# Shaping a minibinder to a sigma-70 region 2 protein

The binder covers a largely helical surface of its target, an RNA polymerase sigma-70 region 2 domain-containing protein from Siphonobacter. Aromatic and aliphatic side chains mingle there with charged ones, and a loop runs between the helices. The binder is an 87-residue miniprotein with four helices.

Target sequence: MQNFKVLIGTQSQEKLIARLRSKDRRELNEAIRDVYDHHISPVRYFVLQNGGDAHDADDLVQTTVLNFVQAVRNGSFQLQEGTTIEAFLFVLAKNRWRNTLKQRGFMRDYVQEMEATGGGYDSWEASAQRIMEEREEQERYIQLFNLLGERCQTILTAYRRDGLSMREIAQKMGFDNERVAINEKYKCLQKLKALFRYET

Starting binder: MRFRRFSPFDSEDEEMLEDIADALGDGDYREGFKIFLRLLRRFGDETDPREAFRLFMEAISRGDPETTKEDVALYILSRFILSLLLS

This is the structural model for those sequences.
Amino acid sequence: MQNFKVLIGTQSQEKLIARLRSKDRRELNEAIRDVYDHHISPVRYFVLQNGGDAHDADDLVQTTVLNFVQAVRNGSFQLQEGTTIEAFLFVLAKNRWRNTLKQRGFMRDYVQEMEATGGGYDSWEASAQRIMEEREEQERYIQLFNLLGERCQTILTAYRRDGLSMREIAQKMGFDNERVAINEKYKCLQKLKALFRYET
Amino acid sequence: MRFRRFSPFDSEDEEMLEDIADALGDGDYREGFKIFLRLLRRFGDETDPREAFRLFMEAISRGDPETTKEDVALYILSRFILSLLLS
């Protein structure tokens, strides 16, 4: 049988806050358990009643308690008059859950919109093959571009990102004419491709 | 002395990246995605909008708005560079 007298008043809550700031590991862990046992229950119920499953509720409870304990220990949380720890945790969790639901709604609406326009559907695996999925590969490509030198970086960026014509690039770079710009862009592309073959 | 990583993001691009993070922080994921897609197009990327959406949703799922901003930036730059290599 659990003891529910933990809700006796402001002084009891201030004692819990102090225990959460303790340097004694055992005291801290016991205080965290008290938060789980006595102050977070409304969050779990709220998630289950508002579109979440048990995994959603467990994740949100865990994240909410972690964030609260961190805020107490780093001094960013202060217990205000007329406020309870339970009320604060509920607001924190509710805001985080609301953002989760917005993210899910956006995903669902977008998928539905794409289906309504009659667009073709690539398989998940075919779509994934079109993406550089590893951060390490992304970083390698950026590293190659960084080795290229500022002049070539400027020319290729003007060409590919800014969409400048060769005449406009010649003006930007101070080249005599469009043909010079075409040749310089070609040389810059060949230099980039050579760097890629060397680094592989 | 310049030994920092080159960024082809001009001041408008940097503002767009910040606007993505701001939209995500406000829970306006539709606006964040629209800006992401515009930024892809500025770099000449023709990724199918459904694939771009999947990538954006994966970046959102990994963390907070700042982390998503950084992942999006890395992706755009890597795609830009890949397009140059294939041209």

All structures and outcomes here are model predictions, not experimental results. Each trial mutates the template, the best design so far, and is compared with it. Residues numbered up to 87 belong to the binder unless marked otherwise, and higher numbers belong to the target.

## The aromatic patch and the end of helix 4

Trial 1 combines R5F, R30D and I60L, which calculations indicate are together neutral toward complex formation. R30 in helix 2 gives up its packing on target F106, I60 in helix 3 loses Q103, and loop position 5 loses a faint touch on N146. None of the replacements finds a steady partner, and the binder shifts. The contacts do not explain why these losses cost so little. The template stays.

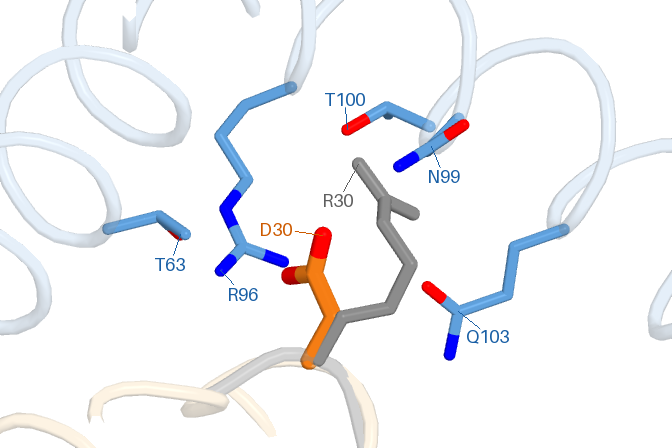
R30D near target N99 and Q103, with the old binder laid onto the new pose (old side chain gray, new orange, target residues blue). The close-ups each come from a single predicted structure, whose polar contacts are dashed; only those that persist from model to model count as bonds in the text.

Trial 2 introduces F53Q and S83Q. Relative to the template, the predicted interaction is neither stronger nor weaker. Q53 still lies against target F106 and Y110, though it loses M107. In helix 4, Q83 packs on R160 where serine made a hydrogen bond. Glutamine's methylene groups may preserve enough contact at both sites. Neither mutation is kept.

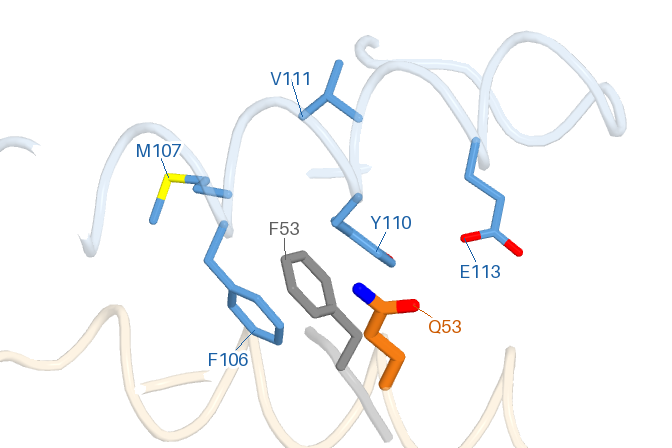
F53Q beside target F106, M107 and Y110.

With R42Q and L85E in trial 3, engagement with the target likely fades. No reliable pose emerges, so only the old contacts offer clues. R42 in helix 2 sits near the like-charged target R161, while L85 in helix 4 rests against L192, F196 and K193. Placing a carboxylate in that largely nonpolar site is the more plausible cause, although the pair is not separated.

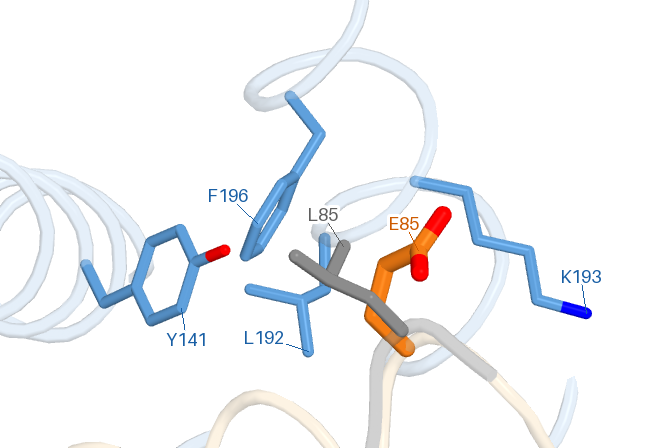
L85E with target Y141, L192, K193 and F196.

## The first loop and the face of helix 4

Trial 4 makes the S7K, D71R and I81T mutant, and predicted binding is enhanced. Loop residue K7 reaches target Q153, where serine had no steady contact. In helix 4, T81 gives up isoleucine's contact with I142 but keeps Y141 and F145, adds L192, and hydrogen bonds to the backbone of Y141. Threonine suits such a site because it offers both a methyl and a hydroxyl group. R71 loses aspartate's salt bridge to R135, but binder E70 takes over that pairing. The three mutations share the credit and form the new template.

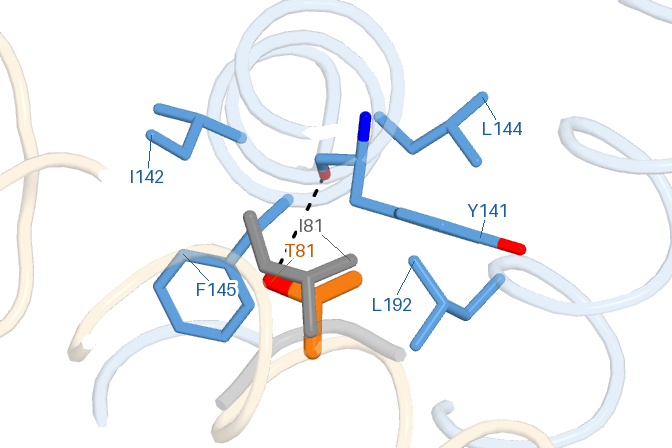
I81T among target Y141, I142, F145 and L192.

Trial 5 brings Y29F, F53T and L82F, and the predicted result is a neutral change. Without its hydroxyl, position 29 in helix 2 loses a hydrogen bond to the backbone of target N99. It also leaves F106 while keeping K102 and Q103. T53 trades F106 and Y110 for M107, and F82 rests on Y141 as leucine did. With trial 2, this suggests that position 53 need not be aromatic. The template is unchanged.

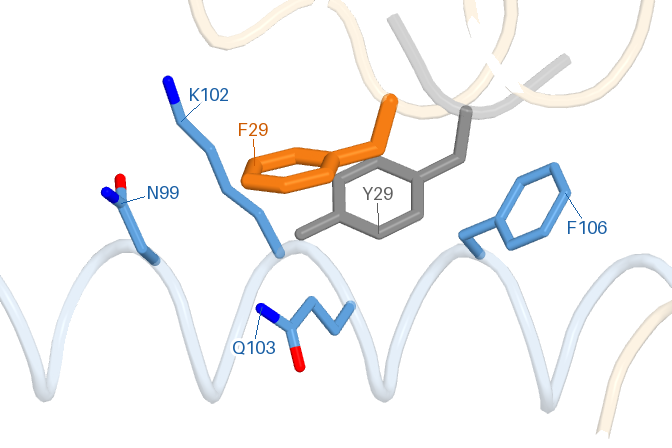
Y29F beside target N99, K102, Q103 and F106.

For Y75T, F80E and S83F in trial 6, the predicted outcome is a large loss of affinity. All lie in helix 4, and the variant has no dependable pose. In the template, F80 packs on target F145, R160 and R161, S83 hydrogen bonds to R160, and Y75 only grazes Q138. Glutamate could in principle pair with the arginines, but cannot replace a ring's nonpolar surface. Phenylalanine at 83 adds bulk and removes a hydroxyl. Either change could contribute, and all three are dropped.

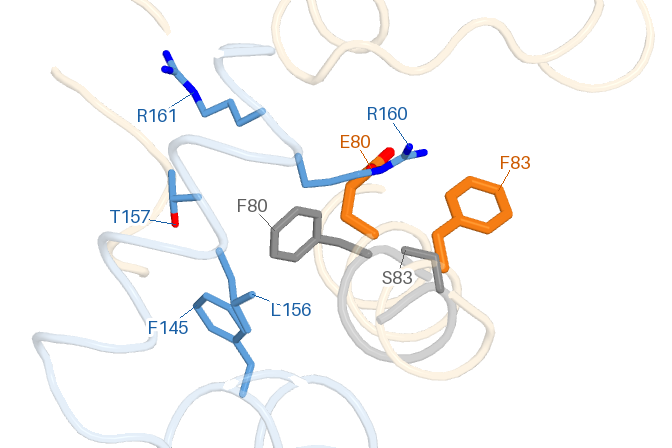
F80E and S83F facing target F145, R160 and R161.

Trial 7 pairs F43M with S87E, which calculations indicate favor complex formation. The terminal serine offered only a backbone hydrogen bond to target K193. E87 forms a salt bridge with R160, hydrogen bonds to Y159, and packs on Y159 and L189. In helix 2, M43 merely brushes R160 and R161, whereas phenylalanine packed on R161. Elsewhere, binder K7 gains a salt bridge to E150. The new charge pairs offer a plausible explanation, though neither mutation is tested alone. Both enter the template.

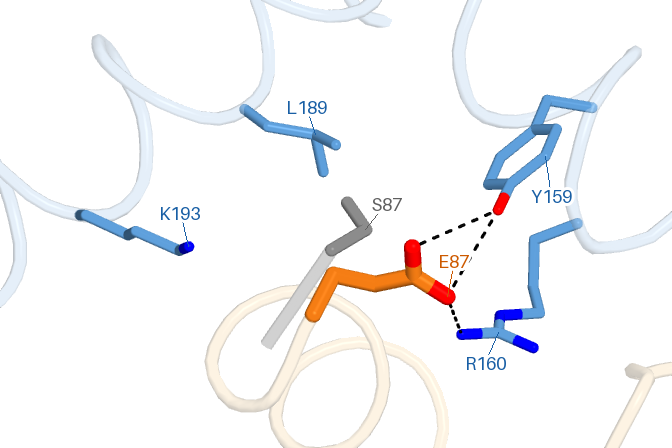
S87E with target Y159, R160, L189 and K193.

## Helix 3 and its neighbors

Trial 8 introduces R62W and L77A. Relative to the template, they make the predicted interaction much weaker. Loop residue R62 has no steady partner, and tryptophan only skims target R96. A77 in helix 4 still meets I142, but with a much smaller side chain, and the hydrogen bond from binder T81 to Y141 disappears. Looser seating of this helix is one possible cause. Both mutations are discarded.

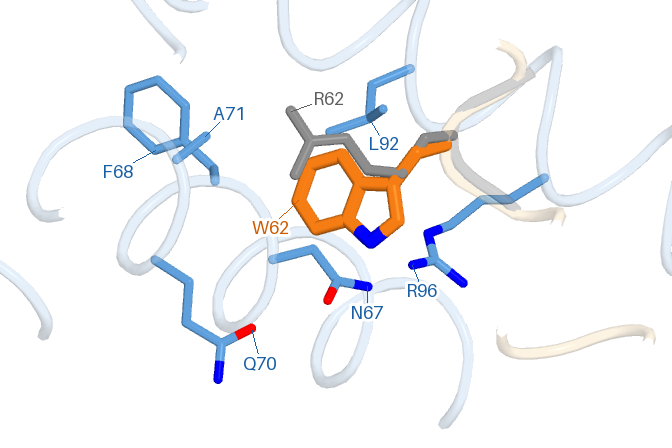
R62W near target L92 and R96, with the old binder laid onto the new pose.

With R54N and R62W in trial 9, engagement likely weakens. N54 in helix 3 packs on target W124, where arginine only brushed S127, and W62 makes a backbone hydrogen bond to R96. Meanwhile, binder R42 loses its backbone hydrogen bond to R161, and Y75 leaves I131. New contacts at the mutated sites thus need not improve the whole complex, and the template stands.

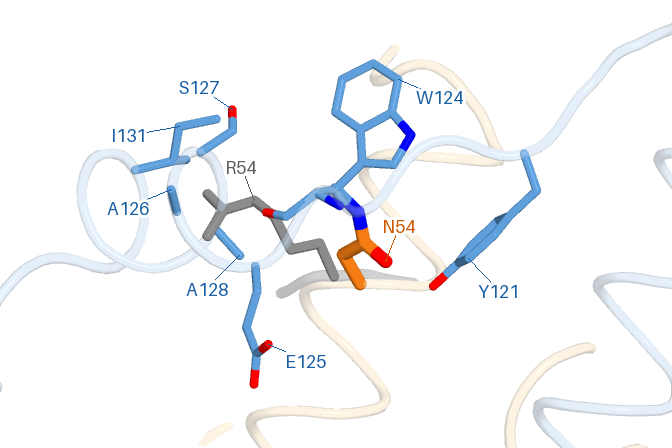
R54N beside target W124, S127 and I131.

In trial 10, the R30E and R62W mutant shows sharply diminished predicted binding. R30 packs on target F106 and forms a salt bridge with E113, whereas glutamate holds neither, and W62 scarcely reaches A128. Charge reversal near E113 looks unfavorable. However, R30D was tolerated in trial 1, on an earlier template without that salt bridge, so the acid alone cannot be assigned the loss. Neither mutation is kept.

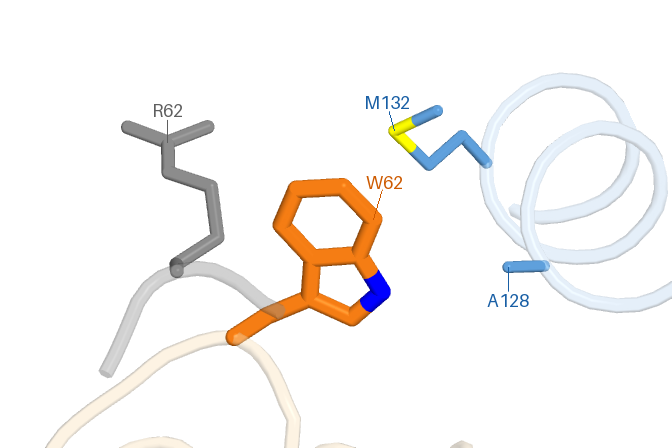
R62W near target A128 and M132.

Trial 11 combines E58D and L82K, a predicted setback. D58 in helix 3 packs on target I131, which glutamate only grazed, and forms a salt bridge with R135. K82 keeps leucine's contact with Y141. Farther away, binder F6 loses I142 and F145, and K7 leaves Q153. These losses in the first loop may outweigh the new charge pair. The template stays.

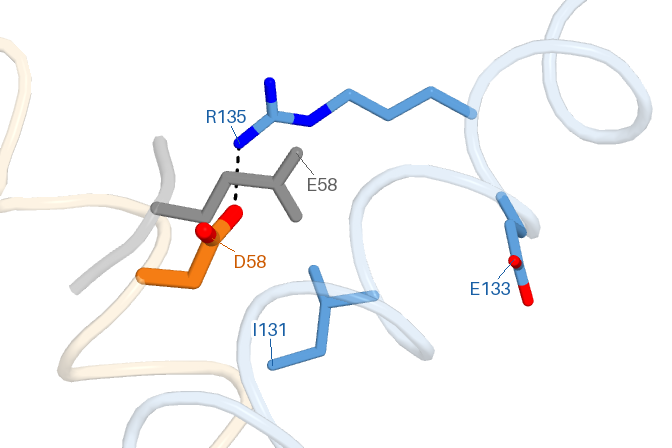
E58D with target I131, E133 and R135.

For R54N with L82K in trial 12, the prediction is essentially no change in affinity. N54 replaces a faint touch on target S127 with a hydrogen bond to W124 and packing on A128. K82 lies on Y141 and also forms a salt bridge with E133. Binder F6 loses F145 and K7 loses Q153, perhaps offsetting the gains, and the pair is not adopted. Since R54N is tolerated here, R62W becomes the likelier suspect in trial 9.

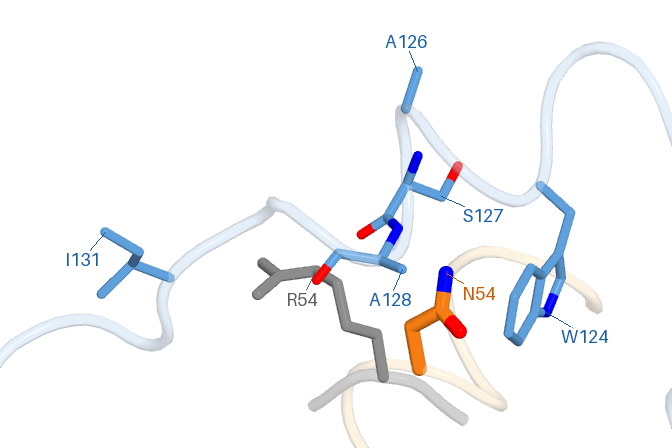
R54N with target W124, S127 and A128.

## The target loop and the I142 surface

Trial 13 tests E51Q and L77E, which calculations indicate disfavor complex formation. Position 51 in helix 3 makes only glancing contact with target W124 before and after. E77 still meets I142, but brings a charge to a hydrocarbon surface, and binder L74 loses Q138. As in trial 8, a substitute keeps this contact yet may serve it less well than leucine. The template is retained.

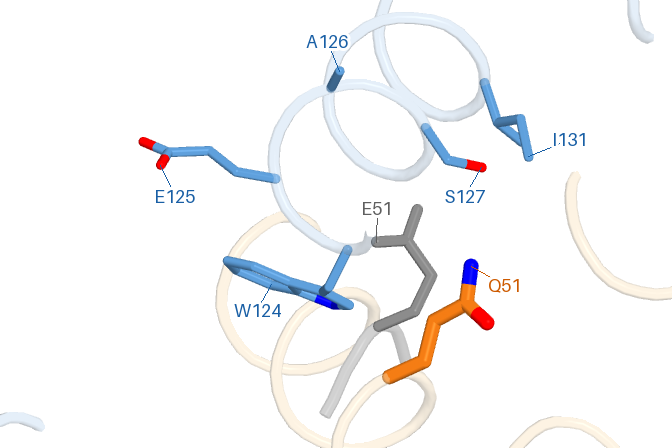
E51Q near target W124 and S127.

Trial 14 introduces E51K and L74G. Relative to the template, the modeled interaction is weaker. K51 loses glutamate's faint contacts with target W124 and S127. L74 in helix 4 packs on R135 and Q138, whereas glycine only grazes I142. Glycine removes the side chain and tends to destabilize helices, making it the likelier cause. Both mutations are dropped.

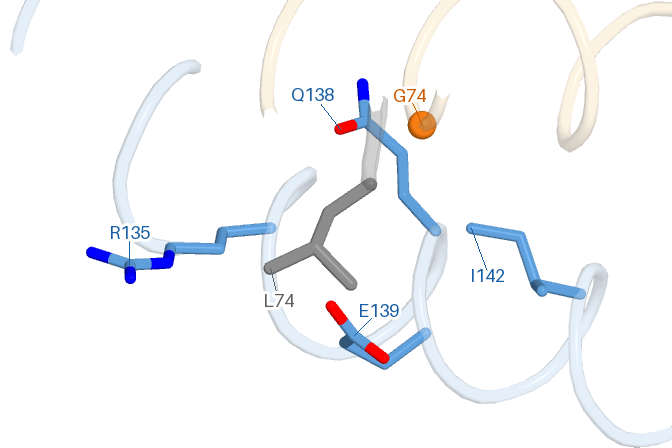
L74G opposite target R135, Q138 and I142.

With R42Y, E51Y and R54V in trial 15, engagement likely declines. Y42 removes a like-charge pairing with target R161 and both packs on and hydrogen bonds to it. Y51 settles against S127, and V54 against W124 and I131, where their predecessors hardly made contact. However, binder E70 and L74 both lose R135, which may cost more than these additions provide. The template stands.

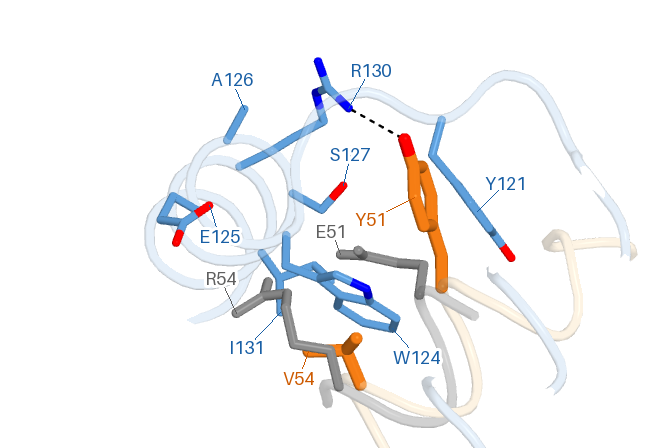
E51Y and R54V beside target W124, S127 and I131.

In trial 16, the G27K and L82K mutant has enhanced predicted binding. K82 again keeps the contact with target Y141 and adds a salt bridge to E133. Lysine suits this arrangement, with a hydrocarbon stem for the ring and a charged tip for the acid. Loop residue K27 only brushes N99, much as glycine did. Elsewhere, binder L55 gains M132, while E58 packs on R130 and hydrogen bonds to the backbone of I131. Because L82K brought no net gain in trials 11 and 12, the benefit belongs to the combination, which becomes the template.

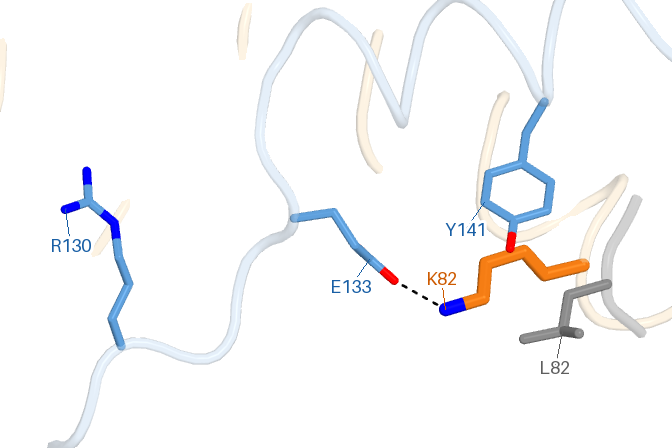
L82K with target R130, E133 and Y141.

Trial 17 combines E12R and R62W, and the prediction is a setback. Position 12 in helix 1 has no steady target contact in either form. R62 now packs on target R130 despite their like charges, whereas tryptophan only grazes target L66. Binder F6, K7 and Y75 also lose their contacts with F145, Q153 and M132, respectively. R62W fares poorly with every partner tried, which implicates it without isolating it. The template is unchanged.

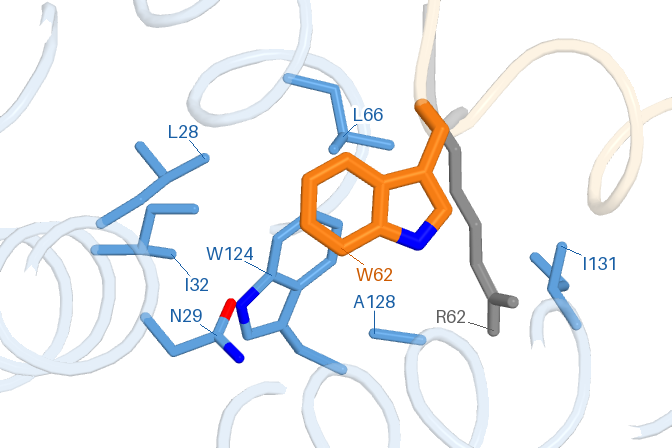
R62W near target L66 and W124, with the old binder laid onto the new pose.

## What the target asks of a binder

The best design comes from trial 16 and carries S7K, G27K, F43M, D71R, I81T, L82K and S87E. It is predicted to bind far better than the starting design, with a confidently modeled interface.

Final binder: MRFRRFKPFDSEDEEMLEDIADALGDKDYREGFKIFLRLLRRMGDETDPREAFRLFMEAISRGDPETTKERVALYILSRFTKSLLLE

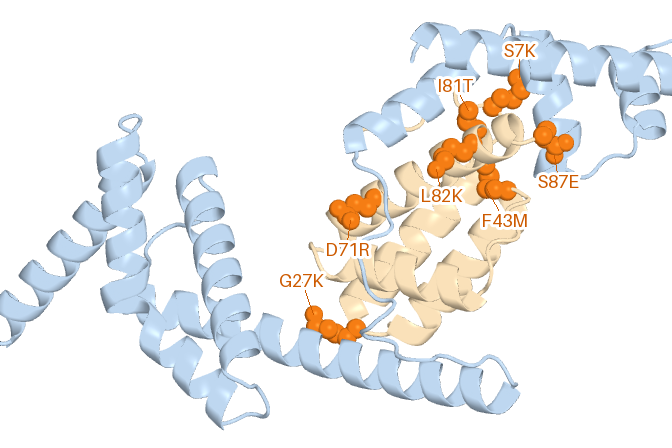
The final complex, with the target pale blue, the binder pale orange and side chains that differ from the start as orange spheres.

The predictions favor a mostly nonpolar face on helix 4. Binder L77 meets target I142, F80 meets F145 and the R160 and R161 side chains, and L84 and L85 cover the region around L192. L74 rests on R135 and Q138, while threonine at 81 combines packing with a hydrogen bond to Y141.

Around this core, the favored designs use complementary charges: binder K7 with target E150, D10 and D13 with R161, R30 with E113, E70 with R135, K82 with E133, and E87 with R160. Helices 2 and 3 cover the aromatic patch at F106 and Y110, where position 53 tolerates smaller, polar side chains.

The predictions argue against acids at 77, 80 and 85, against shrinking L74 or L77, and against tryptophan at 62, although each was tried only alongside other mutations. They favor additions that preserve the existing contacts of helix 4 and the first loop.